The starting design is a 113-residue nanobody against a HicA family toxin from an Enterobacteriaceae type II toxin-antitoxin system.

Target: MALNTLIQTQHLCCILNLLCYYNSIINEQEDSVKYSEFLRWLKSQGVTIENARGGGSHRKATINGRMSIFPFHGSKEIPEGTRKSIIKDLGL

Starting nanobody: DVQLQASGGGSVQAGGSLRLSCVASQNVNRFLYMGWYRQVPGSQRERVALIDVGGTRYAGSVEGRFTISRDNAKNSIYLQMNNLKPEDSAVYYCRALLAGSYWGQGTQVTVSS

Co-folded model of the target and the binder:
């Protein structure tokens, strides 16, 4: 087997591995929840959303006498712990 | 506690169709997301289709051939798979997301040439 053929095979494998690596990273990010998606879901559950007093990025969520205040960061990922805490606060 | 049961897998010839079902033990309206994933042995599980309050999304490789839908009365989501190809062969899993993830057991789809 010629040396050039072996080197070309190794280059192809490296390129394919890099593509697999990038796809793996992309797949992990596909499981994240954005603040905008979470807010839309809260509204679908009957949660009332208002701008918090004091202005800025904070929202006040209320349902069934329960309340949670959290910053809203649009299309950025909402951390899992933050999402769980808001869900718990609202009794959802 | 959420339980998900996926079903509807089987063997078909290329070009054929299958419909997968996933029944939830709770109202499917309560979840942030529900979706279908698939896995071939030795590979990572990949997202195939997703449904949430904002609509549906698909992997590029299945767009136009697969349709995810939700039936709230039956606490179910479905995956209609048309024009199946051998590369669609995999174990298919349903998933629901709320505070955490809940996964159904897999259902095998095998597409022959």
């Amino acid at each position: 087997m010629a040396l050039n053929t072996l080197i070309q095979t190794q280059h192809l494998c490296c390129i394919l591995n890099l593509l697999c690596y990038y796809n793996s990273i992309i797949n992990e990010q596909e499981d994240s929840v954005k603040y905008s998606e979470f807010l839309r879901w809260l509204k679908s559950q009957g949660v009332t959303i208002e701008n918090a007093r004091g202005g800025g990025s904070h929202r006040k969520a209320t349902i069934n006498g329960r309340m949670s205040i959290f910053p809203f960061h649009g299309s950025k990922e909402i951390p899992e712990g933050t999402r769980k805490s808001i869900i718990k606060d609202l009794g959802l | 506690d959420v339980q998900l049961q996926a079903s509807g897998g089987g063997s078909v010839q290329a070009g054929g169709s299958l419909r997968l079902s996933c029944v939830a033990s709770q109202n499917v309206n309560r979840f942030l997301y529900m979706g279908w994933y698939r896995q071939v042995p030795g590979s990572q599980r990949e997202r195939v289709a997703l449904i949430d309050v904002g609509g549906t999304r698909y992997a590029g490789s299945v767009e136009g051939r697969f349709t995810i839908s939700r039936d709230n009365a039956k606490n179910s989501i479905y995956l209609q798979m048309n024009n199946l190809k051998p590369e669609d062969s995999a174990v298919y899993y349903c998933r629901a997301l709320l505070a955490g993830s809940y996964w159904g057991q897999g259902t095998q789809v095998t597409v022959s040439s």

Numbering runs sequentially along each chain, without an antibody scheme. All structures and binding outcomes here are computer predictions, not measurements.

The nanobody sits against two target helices and a neighbouring loop. In CDR1, the backbone hydrogen-bonds to target W41 and Q45, L32 nestles against target V33, F38 and W41, and Y33 hydrogen-bonds to target E37. CDR2's V53 rests on target R40 and S44, while CDR3's L98 and A99 reach target W41, R83 and K84. Binder R47 and R95 form salt bridges with target E30 and D31, respectively.

Each variant swaps binder residues in the template, the best design so far.

## Variant 1: N29P, G54R, L97V, L98F

Together, N29P, G54R, L97V and L98F appear strongly detrimental to predicted binding. R54 gains a salt bridge to target E37 but sits beside target R40, a like charge. V97 loses a faint touch on target V33, F98 adds packing on target I87, and P29 keeps its backbone bond. Repulsion or crowding may be responsible, but no swap is isolated.

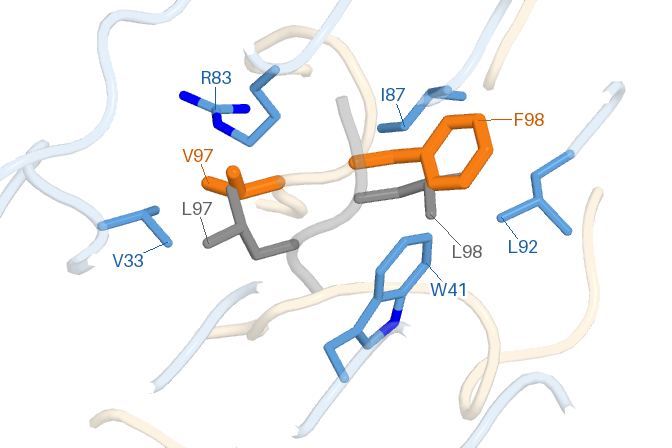
L98F and L97V near target V33, W41, R83, I87 and L92, with old side chains gray, new ones orange and target residues blue. Only one of the repeated predictions is pictured each time, with dashes for its possible hydrogen bonds; a bond that most other predictions lack is treated as absent in the text.

## Variant 2: N29L

Seemingly, the N29L variant's predicted affinity is about the same as the template's. Position 29 bonds to target Q45 through its backbone, which leucine supplies as well as asparagine. The template stays.

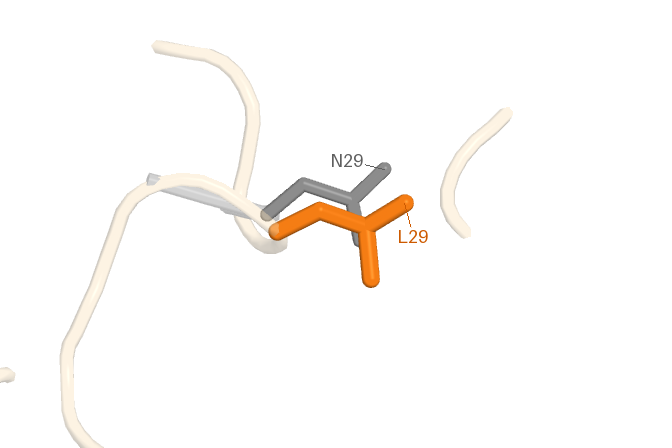
N29L, with no target residue close enough to draw.

## Variant 3: R30D

It would seem that R30D leaves predicted affinity lower. The backbone bond to target W41 survives, and binder R47 even gains a salt bridge to target D31, so the contacts do not explain the drop. We keep arginine.

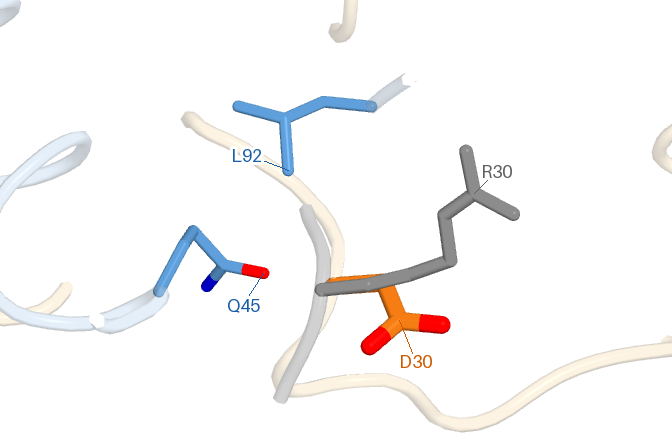
R30D with target Q45 and L92.

## Variant 4: N29D

The calculation places N29D roughly level with the template, which stays. The backbone bond to target Q45 again persists, suggesting that this position is largely indifferent to its side chain.

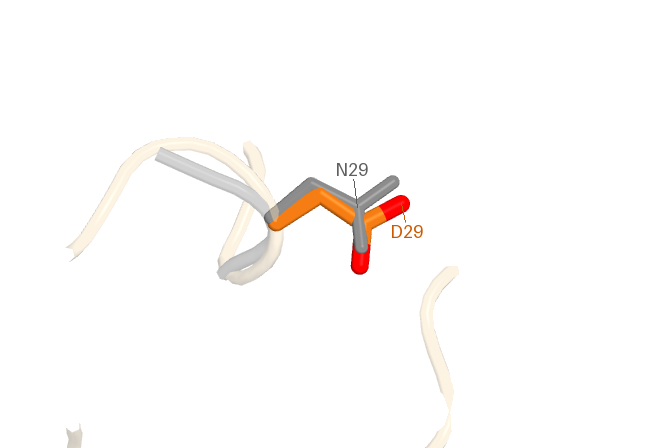
N29D, with no target residue within drawing range.

## Variant 5: F31V, L32D, Y33V

Combining F31V, L32D and Y33V appears severely detrimental to modelled binding, and no reliable pose emerges. L32 normally lies against target V33, F38 and W41. Burying a carboxylate there would be costly, although both neighbouring swaps also remove aromatic rings and could contribute.

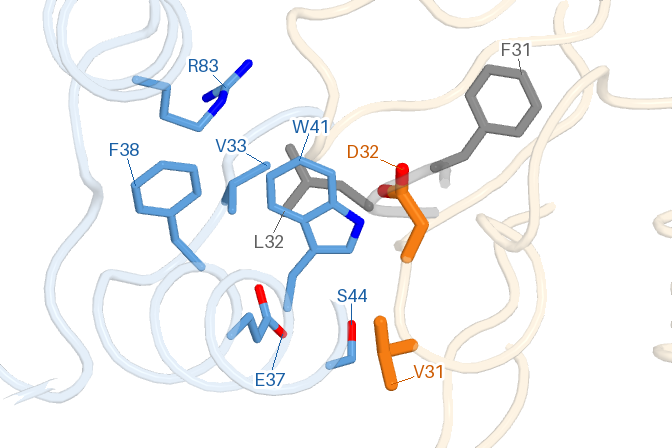
L32D and F31V with target V33, E37, F38, W41, S44 and R83.

## Variant 6: Y33F, G54D, R57K

Seemingly, the Y33F, G54D and R57K variant has higher predicted affinity, and it becomes the template. F33 gives up the hydrogen bond to target E37, but K57 forms a salt bridge there, where R57 had no stable contact. D54 pairs with target R40, which glycine only grazed, despite lying near the like-charged E37. The two new charge pairs plausibly outweigh the lost bond, though credit belongs to the set.

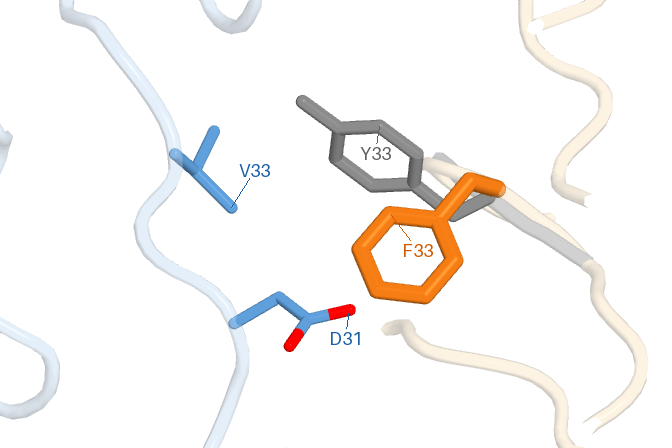
Y33F near target D31 and V33, with the old binder laid onto the new pose.

## Variant 7: L32I

It would seem that L32I raises predicted affinity, so it is carried forward. In this template, leucine contacts target F38, W41 and R83; isoleucine keeps those and adds target V33. The two are equal in size, so branching nearer the backbone probably fits this hydrophobic patch better.

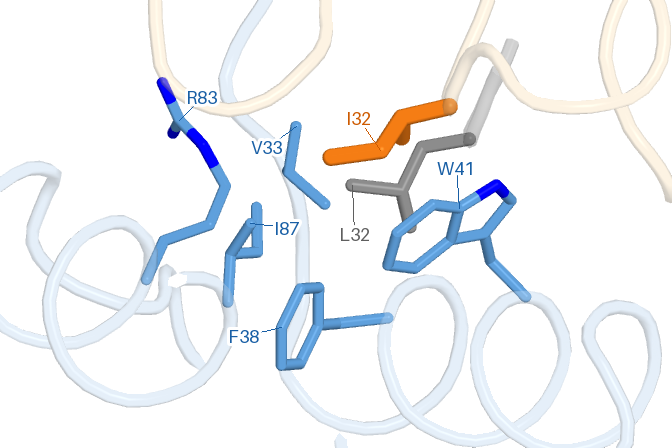
L32I among target V33, F38, W41, R83 and I87.

## Variant 8: V53T, R95P, A99D

The calculation puts V53T, R95P and A99D, together, far below the template, without a dependable pose. Proline cannot replace R95's salt bridge to target D31 and may distort the base of CDR3. The other swaps add polarity where the binder packed against target R40 and I87. Any of these could matter.

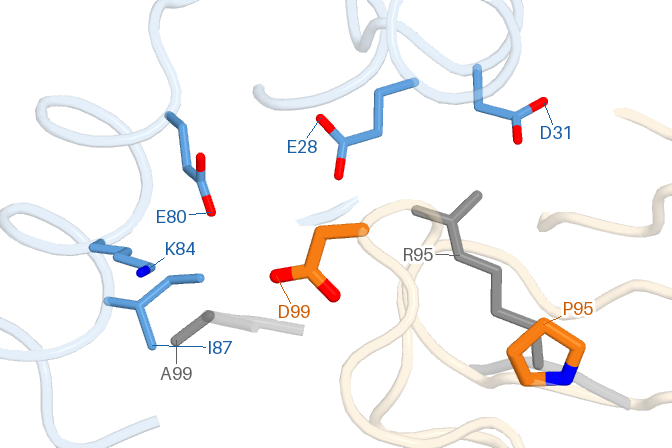
A99D and R95P near target E28, D31, E80, K84 and I87, with the variant laid onto the earlier design's pose.

## Variant 9: F31L, I32E, L50Y, L98W

The set F31L, I32E, L50Y and L98W appears very damaging to predicted binding. E32 gains a salt bridge to target R83, but loses target V33 and brings charge against target F38 and W41. W98 reaches target L92 yet loses the backbone bond to target R83, and binder K57's salt bridge disappears. L31 keeps its backbone bond, and position 50 remains without steady contact. One new ion pair seems poor compensation for this disruption.

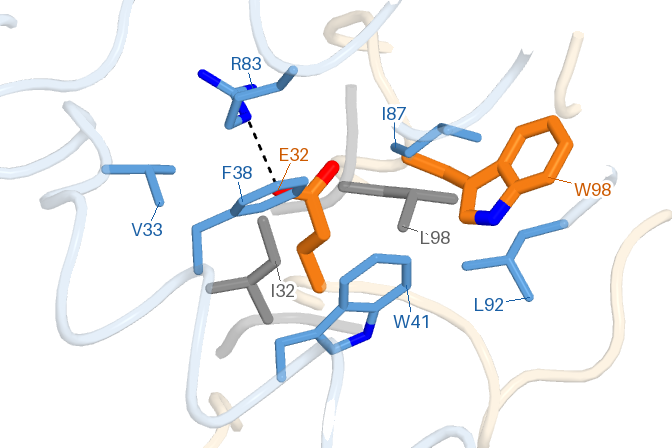
I32E and L98W with target V33, F38, W41, R83, I87 and L92.

## Variant 10: V28P, N29L, A99Y, G100N

Seemingly, the V28P, N29L, A99Y and G100N variant exceeds the template in predicted affinity, and all four swaps are kept. Y99 retains alanine's contacts with target R83 and I87 and adds packing on target K84, whose long aliphatic stem suits a ring. N100 hydrogen-bonds to that lysine, which glycine only brushed. P28 has no steady contact, and N29L was neutral earlier, so CDR3 is the likelier source of the gain. Binder R30 also picks up a hydrogen bond to target Q45.

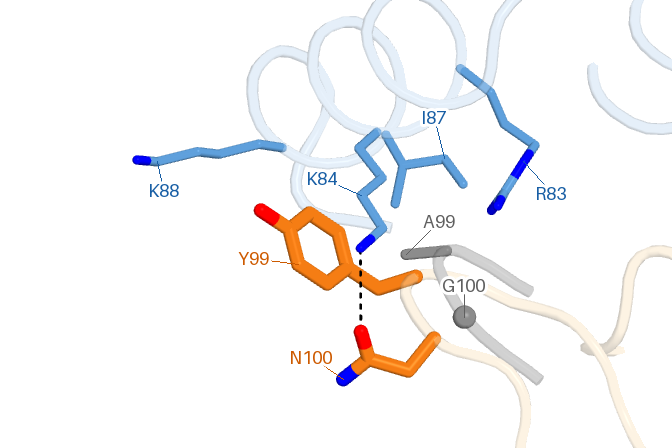
A99Y and G100N with target R83, K84, I87 and K88.

## Variant 11: I32Q, V53E, D54E, Y99E

It would seem that I32Q, V53E, D54E and Y99E leave predicted affinity much lower. Q32 loses target V33 and R83, E53 slips off target R40, and E99 loses both the packing on target K84 and the backbone bond to target R83. E54 preserves its salt bridge. Even beside basic residues, acids seem unable to substitute for nonpolar packing here.

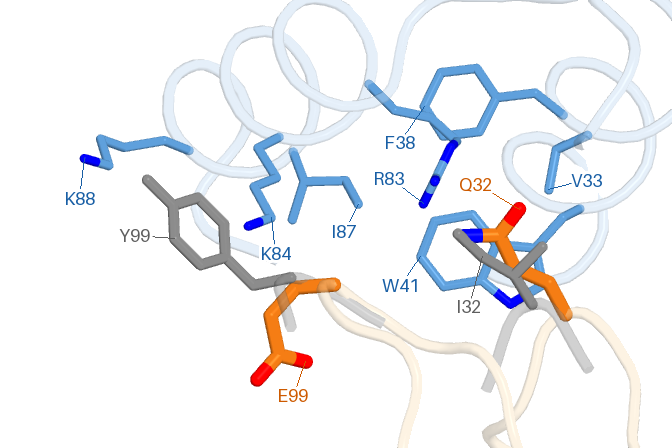
I32Q and Y99E with target V33, F38, W41, R83, K84, I87 and K88.

## Variant 12: F31V, I32Q, F33H, K57H

The calculation ranks the combination of F31V, I32Q, F33H and K57H far beneath the template, and the pose is uncertain. Positions 32 and 33, which covered target V33, both turn polar, and a mostly neutral histidine is unlikely to sustain K57's salt bridge to target E37. Their shares cannot be separated.

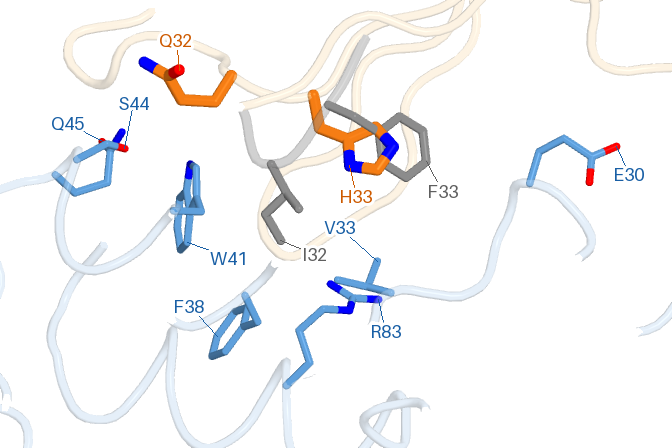
I32Q and F33H near target E30, V33, F38, W41, S44, Q45 and R83, with the variant laid onto the earlier design's pose.

## Variant 13: F31L

F31L appears essentially inconsequential for predicted binding and is not adopted. Its backbone bond to target W41 persists, although binder R30 loses its bonds to target W41 and Q45. The ring seems dispensable, so this swap probably did not drive variant 9's decline.

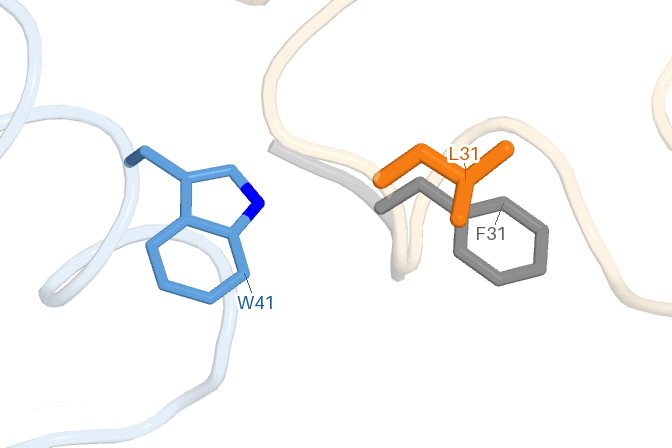
F31L beside target W41.

## Variant 14: I32F, R95Y, L98E

Seemingly, the I32F, R95Y and L98E variant has far lower predicted affinity, with no trustworthy pose. Phenylalanine may be too bulky for isoleucine's site, tyrosine removes the charge facing target D31, and glutamate replaces a leucine that lay against target W41. Each is a plausible liability.

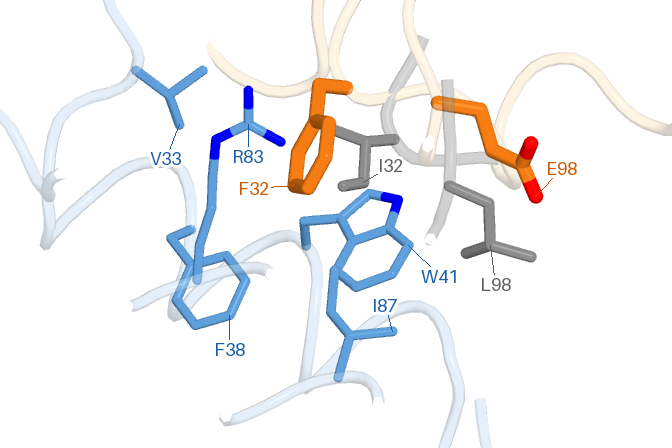
I32F and L98E with target V33, F38, W41, R83 and I87.

## Variant 15: R30Y, R95E, L98W

It would seem that R30Y, R95E and L98W sharply reduce predicted affinity. Y30 only skims target W41 and Q45, where arginine made hydrogen bonds, and E95 turns attraction to target D31 into likely repulsion. W98 adds packing on target I87 and L92, but that does not rescue the set.

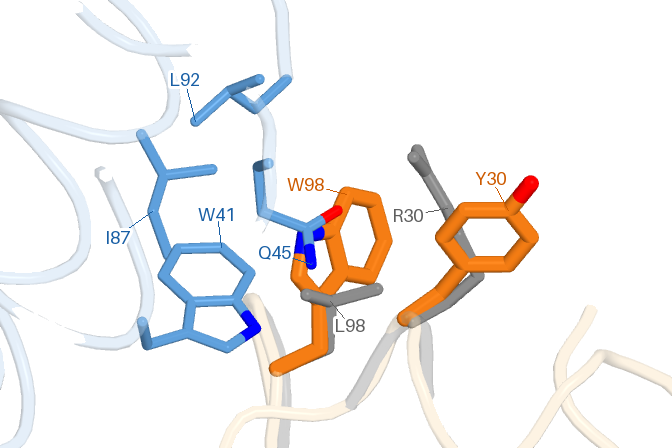
L98W and R30Y near target W41, Q45, I87 and L92, with the old binder laid onto the new pose.

## Variant 16: L29F

The calculation places L29F about even with the template, so leucine stays. The ring adds packing on target S44 without evident benefit, while the backbone bond to target Q45 holds as before.

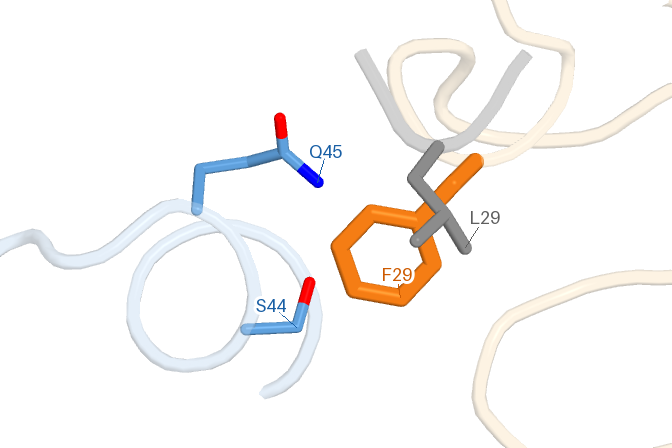
L29F with target S44 and Q45.

## What the target wants

The best design is variant 10, carrying V28P, N29L, L32I, Y33F, G54D, R57K, A99Y and G100N. It is predicted to bind far better than the start, with a confidently modelled interface.

Final nanobody: DVQLQASGGGSVQAGGSLRLSCVASQNPLRFIFMGWYRQVPGSQRERVALIDVDGTKYAGSVEGRFTISRDNAKNSIYLQMNNLKPEDSAVYYCRALLYNSYWGQGTQVTVSS

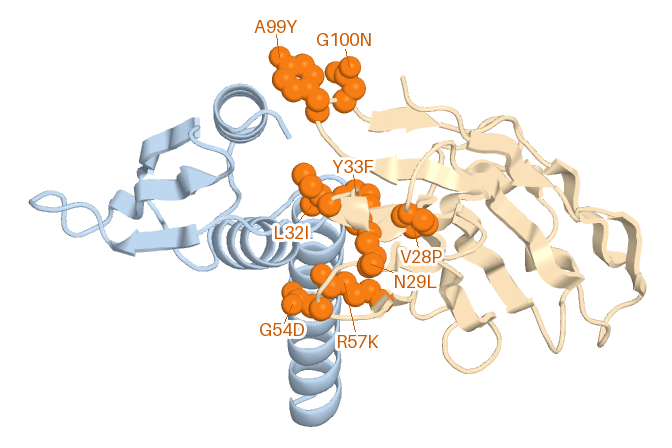
The whole final complex, with the target pale blue, the binder pale orange and side chains that differ from the start as orange spheres.

The predictions favor a hydrophobic centre: isoleucine at binder position 32 against target V33, F38 and W41, flanked by F33 and L98. Around it they favor matched charges, with binder D54 facing target R40, K57 facing target E37, and R95 facing target D31. Binder V53 packs on target R40, while Y99 and N100 offer a ring and a hydrogen-bonding partner to target K84.

Binder positions 29 to 31 bond mainly through their backbone. Position 29 tolerates varied side chains and 31 accepts leucine, but 30 is best left as arginine.

The predictions discourage polar or charged residues at 32, large aromatics at 32 or 98, acids at 53, 98 or 99, and loss of R95. These warnings all come from combined swaps, so they are less certain individually than the preference for I32 and R30.